Researcher: The target is a HEPN domain protein from Ferroglobus: MLAEEVERLRRRARSFLEAAEERLRAGSYDISCFLAEQAVQLYLKSVILEFSGEVPRTHSIRKLLSIMSNLLNVEFDFDRKELVFLEDAYIKARYLSSEYSEEDAKNAIATARRLMSVVDRARKEKS

The starting antibody Fv, numbered sequentially along each chain, is: VH: EVQLVESGGGLVQPGGSLRLSCAASGFTMRFMAIHWVRQAPGKGLEWVARINLLNETTRYADSVKGRFTISADTSKNTAYLQMNSLRAEDTAVYYCSRPERPKNEPQMVWGQGTLVTVSS VL: DIQMTQSPSSLSASVGDRVTITCRASQDIDDDLAWYQQKPGKAPKLLIYSTSKRASGVPSRFSGSRSGTDFTLTISSLQPEDFATYYCQQYDYGGYTFGQGTKVEIK

Backbone model:
Amino acid sequence: MLAEEVERLRRRARSFLEAAEERLRAGSYDISCFLAEQAVQLYLKSVILEFSGEVPRTHSIRKLLSIMSNLLNVEFDFDRKELVFLEDAYIKARYLSSEYSEEDAKNAIATARRLMSVVDRARKEKS
Amino acid sequence: EVQLVESGGGLVQPGGSLRLSCAASGFTMRFMAIHWVRQAPGKGLEWVARINLLNETTRYADSVKGRFTISADTSKNTAYLQMNSLRAEDTAVYYCSRPERPKNEPQMVWGQGTLVTVSS
Amino acid sequence: DIQMTQSPSSLSASVGDRVTITCRASQDIDDDLAWYQQKPGKAPKLLIYSTSKRASGVPSRFSGSRSGTDFTLTISSLQPEDFATYYCQQYDYGGYTFGQGTKVEIK
């Protein structure tokens, strides 16, 4: 049951990242940024669930990374501005009052892909 | 027991070079960054550089960018600081360090330090 | 680089005094601010992390607080063993940077 729930979250996170790439190609840049953020959030929650048995209530990527750092005893090194950009997309992109460029969507996806890749290496080496 | 031992300090003329070593034991460098921090005589602490092998990143203080290079050799469990174009203001005791626990009680584990003196 | 501007650079105080030391971060660092105590010839000792959490074994007279990017270390009643140099440090994502230090001396 726990392993199935963890894997379900991971599959969903990967699907959100694929959808972010599709929305970028379709010119829907605000939705692309939002989906990139969602991919990261779900992926981090899946790793925390795997190692702690609980899903944290926070949606903050920086807080999720801090929880995971402590849980795995691993020091991550991500650009703070890139993390804040993703966190902001979770809120701002939903309201359609914000404009996102093609470059913003590309950078959000690149950040999401890099972050998920580094975390995936850490979890596999710690499991 | 986590231990860090610095070596390679010495007297060098301005414009010269030195390579410092940080031999680590008791932990895997893969999951924790190694930092260099310096303290000039009678002055405060100054962070210099960091290497994170998991992220594959290096970072430098603005005061040393372009002159210093941090690296690591995992087969020797040793980090290095290559210092080029040394200036008098680089005179300090150089420490390598790492946090005991990232983001939660970040007490640093310190080596004993190695003195670098840049003087004519 | 995130700059940590610490003040004052030194202060004189008597046993029993309330002491306040401040750090200003040049940009938002969330709660990732620590305070260290260093005595001559010793490695720095962690006092406060995450802005306001006391490290293990640190007396309750030490406290930390935050207002935006302004961080404060308070020693509510200074003790003889508290005469030392104090540093703030940011440890958010990116580099670790230190304030310049505050030397607390006997009046």

Modeller: Every structure and outcome here is a prediction, and none rests on measured binding.

Researcher: What does heavy R50F do? R50 forms a salt bridge with target D77.

Modeller: The modelled interaction gets much weaker. The ring rests against D77, and heavy N55 loses contact with target F76. The likely cost is replacing an acid's charged partner with a nonpolar group.

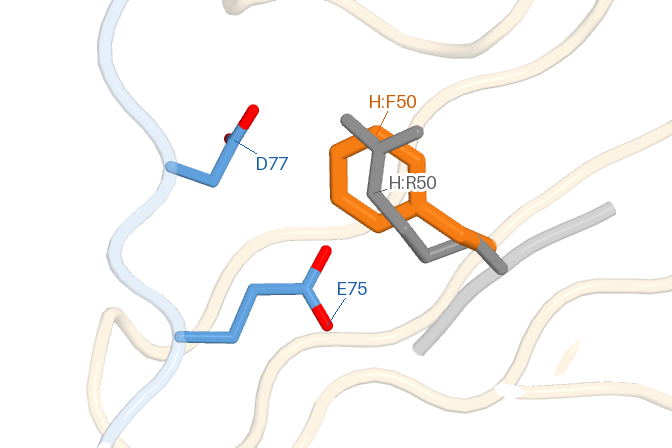
Heavy R50F near target E75 and D77, with the old side chain gray, the new one orange and target residues blue. These views use one predicted model apiece and draw its polar contacts as dashes; some don't hold up in repeat predictions, and the text doesn't count them.

Researcher: What about heavy R101I + light Y91S? R101 only grazes target N73, and Y91 has no consistent contact.

Modeller: Together they greatly weaken the modelled interaction, and the antibody cannot be placed reliably. Their sparse contacts don't explain this. Either residue might support the shape of the binding loops.

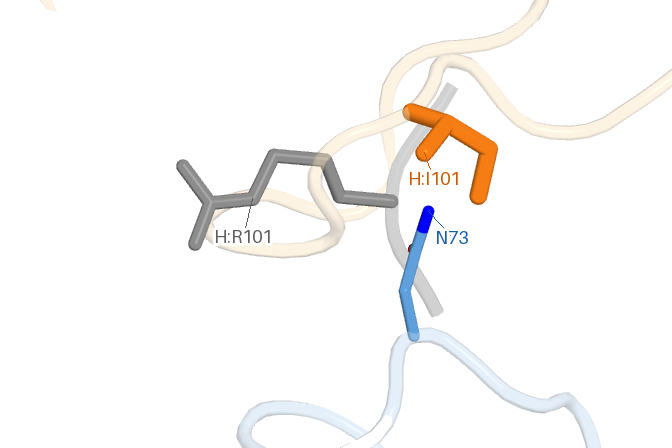
Heavy R101I near target N73, with the variant laid onto the earlier design's pose.

Researcher: Heavy L54 sits against target F76, V118 and A122, and its backbone hydrogen-bonds to R121. Heavy E105 makes no lasting contact. How does L54F + E105R fare?

Modeller: The modelled interaction comes out weaker. F54 reaches target V74 as well, and R105 brushes S66, but heavy H35 and P99 lose target E75. The larger ring may nudge its neighbours out of place, though either mutation could be responsible.

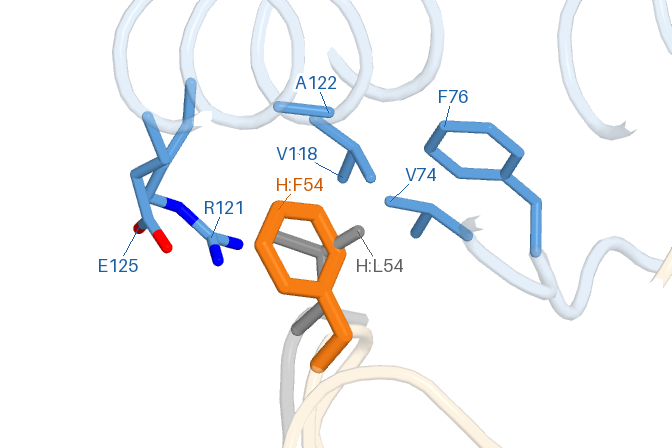
Heavy L54F among target V74, F76, V118, R121 and A122.

Researcher: And heavy N55Q? N55 touches target F76 and D77, with hydrogen bonds to D77's backbone and to R114.

Modeller: The modelled interaction stays about the same, so the starting design remains the current lead. The longer amide keeps the D77 backbone bond and reaches V118, while the R114 bond and some neighbours' contacts disappear. Gains and losses seem to cancel.

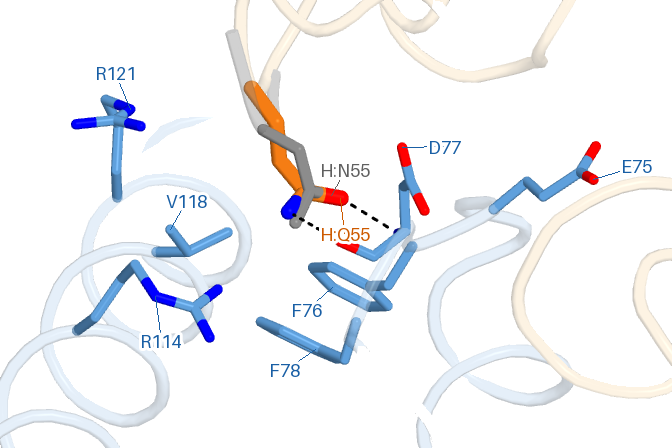
Heavy N55Q near target F76, D77, R114 and V118.

Researcher: What happens with heavy L54E, where leucine meets target F76, V118 and A122?

Modeller: A far weaker modelled interaction results, with no dependable binding position. Those target side chains form a hydrophobic patch, and burying a carboxylate there is probably costly, even with R121 nearby.

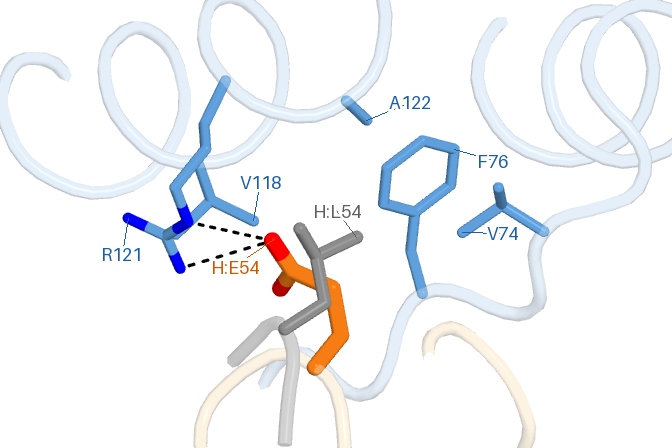
Heavy L54E beside target F76, V118, R121 and A122.

Researcher: Heavy K103 lies against target S66. What does K103I give?

Modeller: It leaves the modelled interaction much weaker. Isoleucine still touches S66, but heavy N104 loses its hydrogen bond to target N70, and heavy H35 and light Y96 lose theirs to E75. A branched, nonpolar residue may alter how CDR-H3 sits on this polar helix surface.

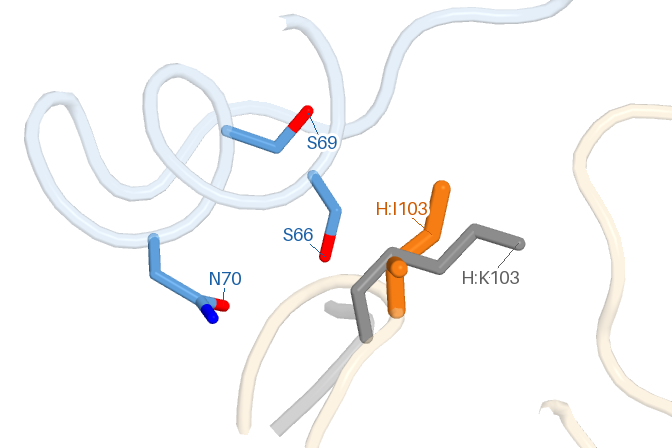
Heavy K103I near target S66, S69 and N70.

Researcher: How about heavy N104Q + light Y93D? N104 bonds to target N70 through its backbone, and Y93 contacts target L65 and L83.

Modeller: There is little change in the modelled interaction, and neither is kept. Q104 still hydrogen-bonds to N70, while D93 has no regular partner. A new salt bridge from light D30 to target R62 may help offset the lost tyrosine contacts.

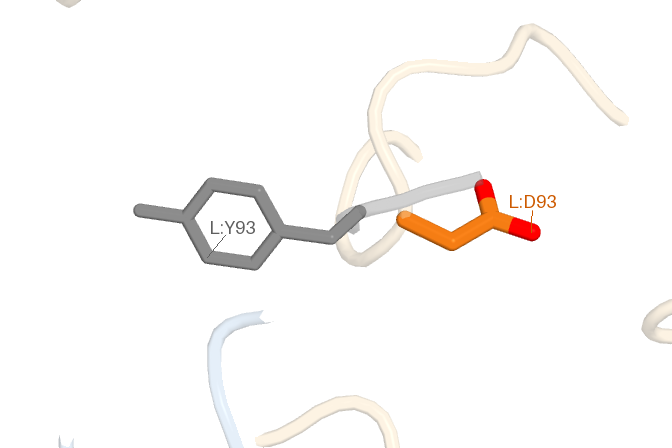
Light Y93D, with the old binder laid onto the new pose and no target residue close enough to draw.

Researcher: Heavy N52 hydrogen-bonds to the backbone of target E75 and touches D77. What comes of N52Y?

Modeller: The modelled interaction weakens. Tyrosine keeps that bond and spreads over target E75, F76 and D77, but heavy H35 and P99 lose E75, and heavy N55 loses F76. The ring may be too bulky here, although similar losses were harmless with N55Q.

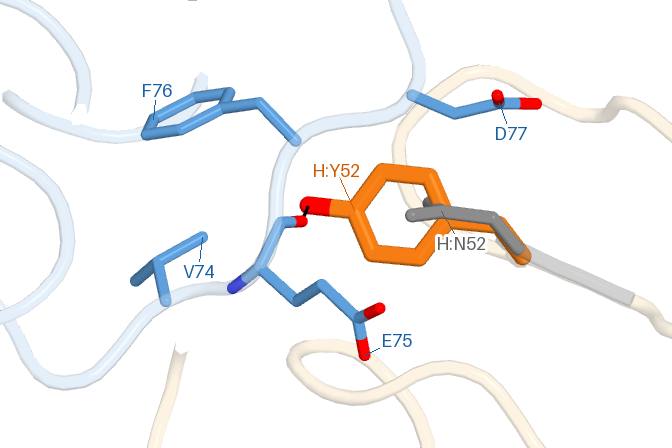
Heavy N52Y along target E75, F76 and D77.

Researcher: What about heavy N55Q + light D92W? N55 lies along target F76 and D77, and D92 forms a salt bridge with target R80.

Modeller: The modelled interaction gets stronger, and this variant becomes the current lead. W92 covers target R80, K81 and V84, while light D32 takes over the R80 salt bridge and light D30 pairs with R62. Q55 adds target F78, V118 and another bond to D77. Tryptophan plausibly suits valine and the long carbon stems of arginine and lysine. N55Q alone was neutral, but without D92W alone, the gain belongs to the pair.

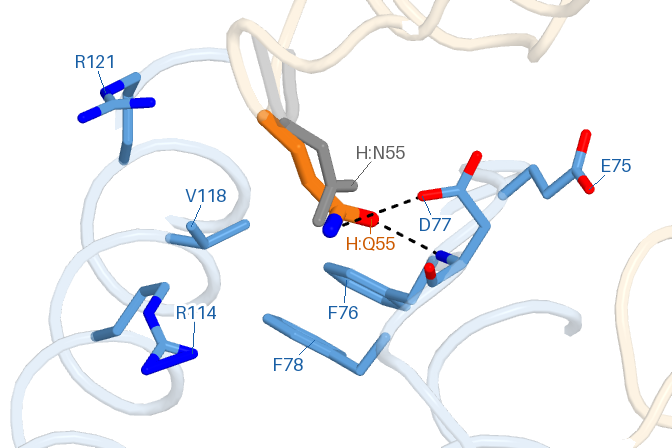
Heavy N55Q near target F76, D77, F78 and V118.

Researcher: In that lead, light Y91 touches target R80, and light W92 covers R80, K81 and V84. What does Y91F + W92R do?

Modeller: The modelled interaction weakens sharply, and the antibody shifts. F91 loses its contact, R92 sits near target R62 and R80, and the light D30 salt bridge breaks. Repulsion between positive charges is a likely cause, though the missing tyrosine hydroxyl could also matter.

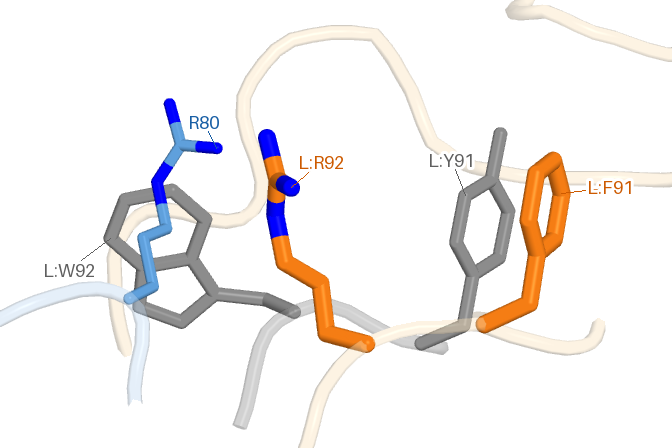
Light W92R and Y91F near target R80, with the old binder laid onto the new pose.

Researcher: And heavy F31I + N52D? F31 contacts target V74, E125 and K126, with a backbone bond to E75. N52 bonds to E75's backbone and touches D77.

Modeller: With both, the modelled interaction is much weaker. I31 keeps only V74 and E125. D52 loses the backbone bond and puts a negative charge beside target D77. Aspartate cannot donate a hydrogen bond as the amide does, so it is a suspect, but this variant cannot separate the two mutations.

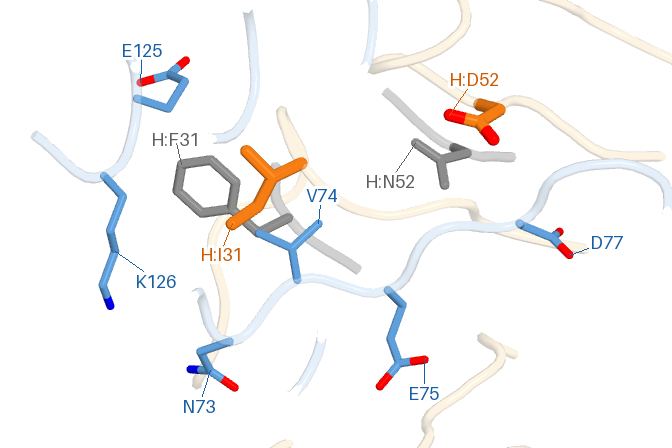
Heavy F31I and N52D near target V74, E75, D77, E125 and K126.

Researcher: Heavy R30 makes a salt bridge with target E125, while lying close to the positively charged R121. How does R30D turn out?

Modeller: The modelled interaction becomes far weaker. The antibody moves, and D30 finds no stable partner. Pairing with E125 apparently matters more than relieving repulsion from R121.

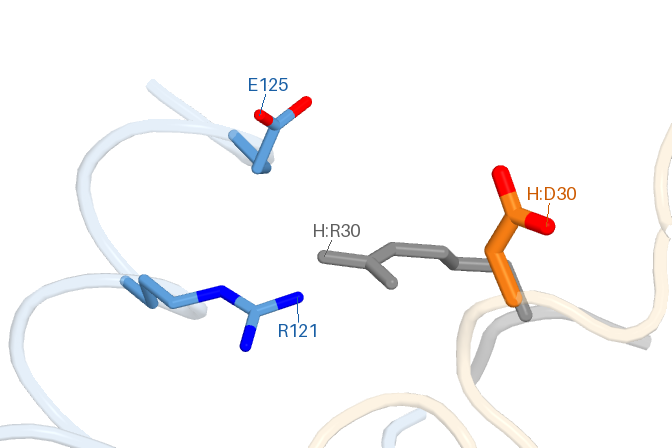
Heavy R30D near target R121 and E125.

Researcher: What about heavy F31I by itself, replacing the ring that meets target V74, E125 and K126?

Modeller: That leaves the modelled interaction essentially unchanged, and the current lead stays. Isoleucine retains V74 and E125, and in a shifted pose heavy L54 picks up target V74 and F76. A smaller hydrophobic residue seems sufficient, which points to N52D, alone or in combination, as the earlier pair's problem.

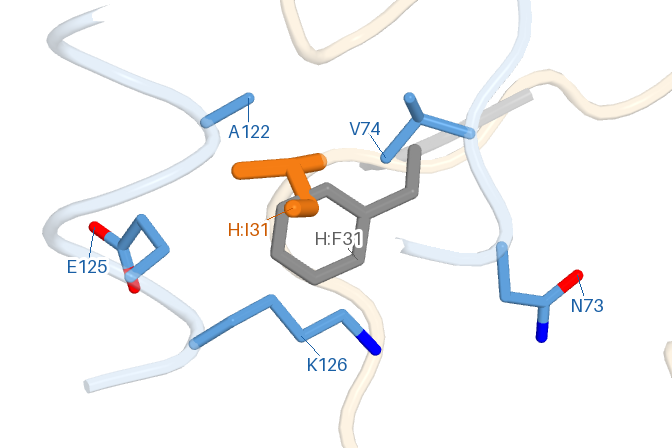
Heavy F31I near target V74, E125 and K126.

Researcher: Heavy A33 touches target E75 and hydrogen-bonds to it through its backbone. What does A33N change?

Modeller: It strengthens the modelled interaction and joins the current lead. N33 gives up the E75 contacts and bonds to the backbone of target F76. Heavy M32 now touches E75, and heavy T57 and R59 gain a hydrogen bond and a salt bridge to D77. The amide probably reaches a backbone group that alanine's methyl cannot bond with, helping seat the whole target loop.

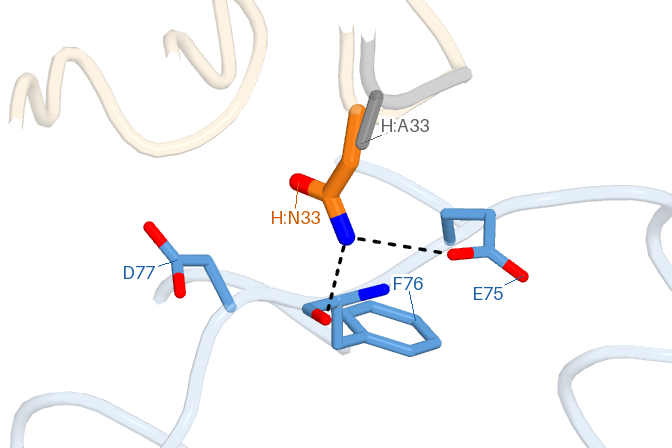
Heavy A33N near target E75, F76 and D77.

Researcher: Heavy M32 now rests against target N73 and E75. What is the effect of M32F?

Modeller: The modelled interaction holds roughly level, so methionine stays. The ring only skims those residues, and heavy R59 and R101 lose salt bridges to target D77 and E75. New contacts from heavy N33 to E75, and from heavy P102 to target S69 and N73, may compensate.

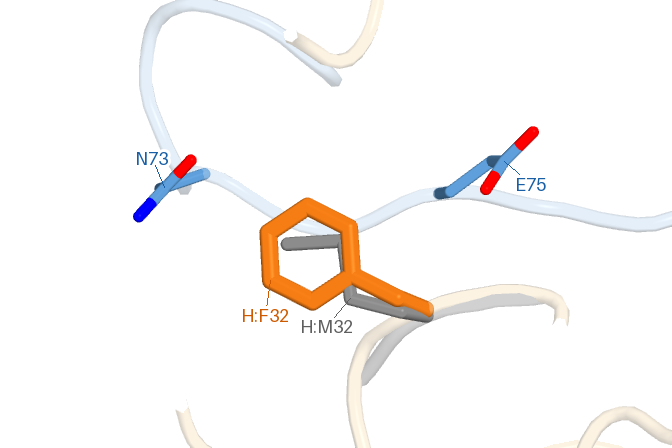
Heavy M32F beside target N73 and E75.

Researcher: Heavy R59 forms salt bridges with target D77 and D79 and bonds to D77's backbone. What happens with R59W?

Modeller: No clear change appears in the modelled interaction, and arginine is retained. Tryptophan makes only slight contact with D77, while heavy N33 and P102 gain contacts elsewhere. The contacts don't fully explain this tolerance, though heavy R50 may satisfy D77 well enough.

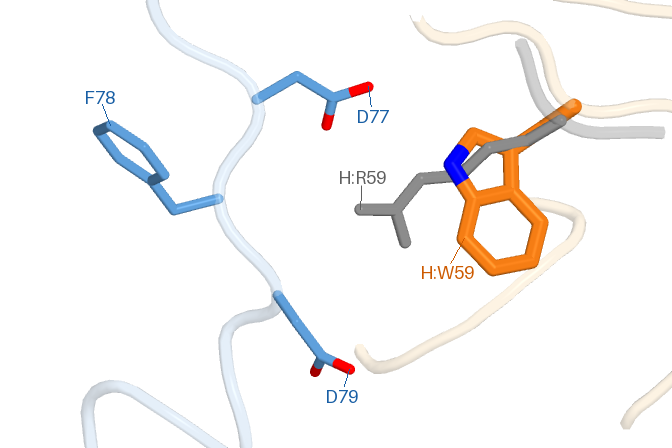
Heavy R59W near target D77, F78 and D79.

Researcher: Which design is best overall?

Modeller: The one carrying heavy A33N + heavy N55Q + light D92W, whose modelled interaction is far stronger than the starting design's. Its sequence is: VH: EVQLVESGGGLVQPGGSLRLSCAASGFTMRFMNIHWVRQAPGKGLEWVARINLLQETTRYADSVKGRFTISADTSKNTAYLQMNSLRAEDTAVYYCSRPERPKNEPQMVWGQGTLVTVSS VL: DIQMTQSPSSLSASVGDRVTITCRASQDIDDDLAWYQQKPGKAPKLLIYSTSKRASGVPSRFSGSRSGTDFTLTISSLQPEDFATYYCQQYWYGGYTFGQGTKVEIK

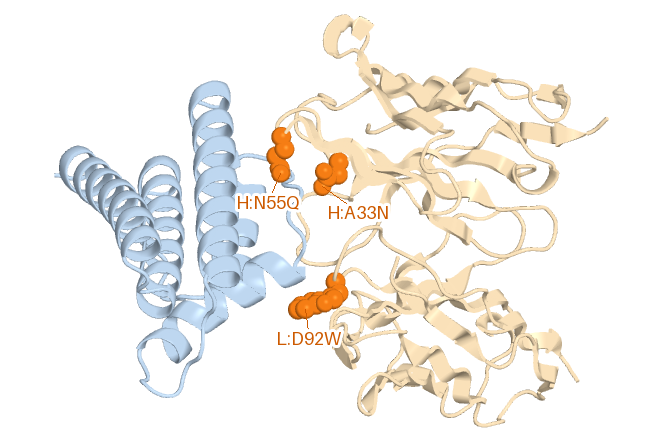
The whole final complex, with the target pale blue, the binder pale orange and side chains that differ from the start as orange spheres.

Researcher: What does this target want from a binder?

Modeller: The predictions favor a polar grip on the target loop from N73 to D79. That means amides at heavy 33 and 52 for its backbone, another at heavy 55, and arginine at heavy 50 for D77. In the best design, heavy R101 also pairs with target E75, and heavy N104 bonds to S66 and N70.

Around that loop, they favor arginine at heavy 30 for target E125, a hydrophobic residue at heavy 31 for V74, and leucine at heavy 54 for V118 and A122. Light W92, gained alongside heavy Q55, covers target R80, K81 and V84, with light D32 supplying the opposite charge. Heavy 32 and 59 tolerate the aromatic residues tried.

The predictions argue against acids at heavy 30 and 54, and probably 52, as well as rings at heavy 50 and 52 and isoleucine in place of heavy K103. Arginine at light 92, phenylalanine at heavy 54, and replacing heavy R101 or light Y91 also look risky, though those were only tried in pairs.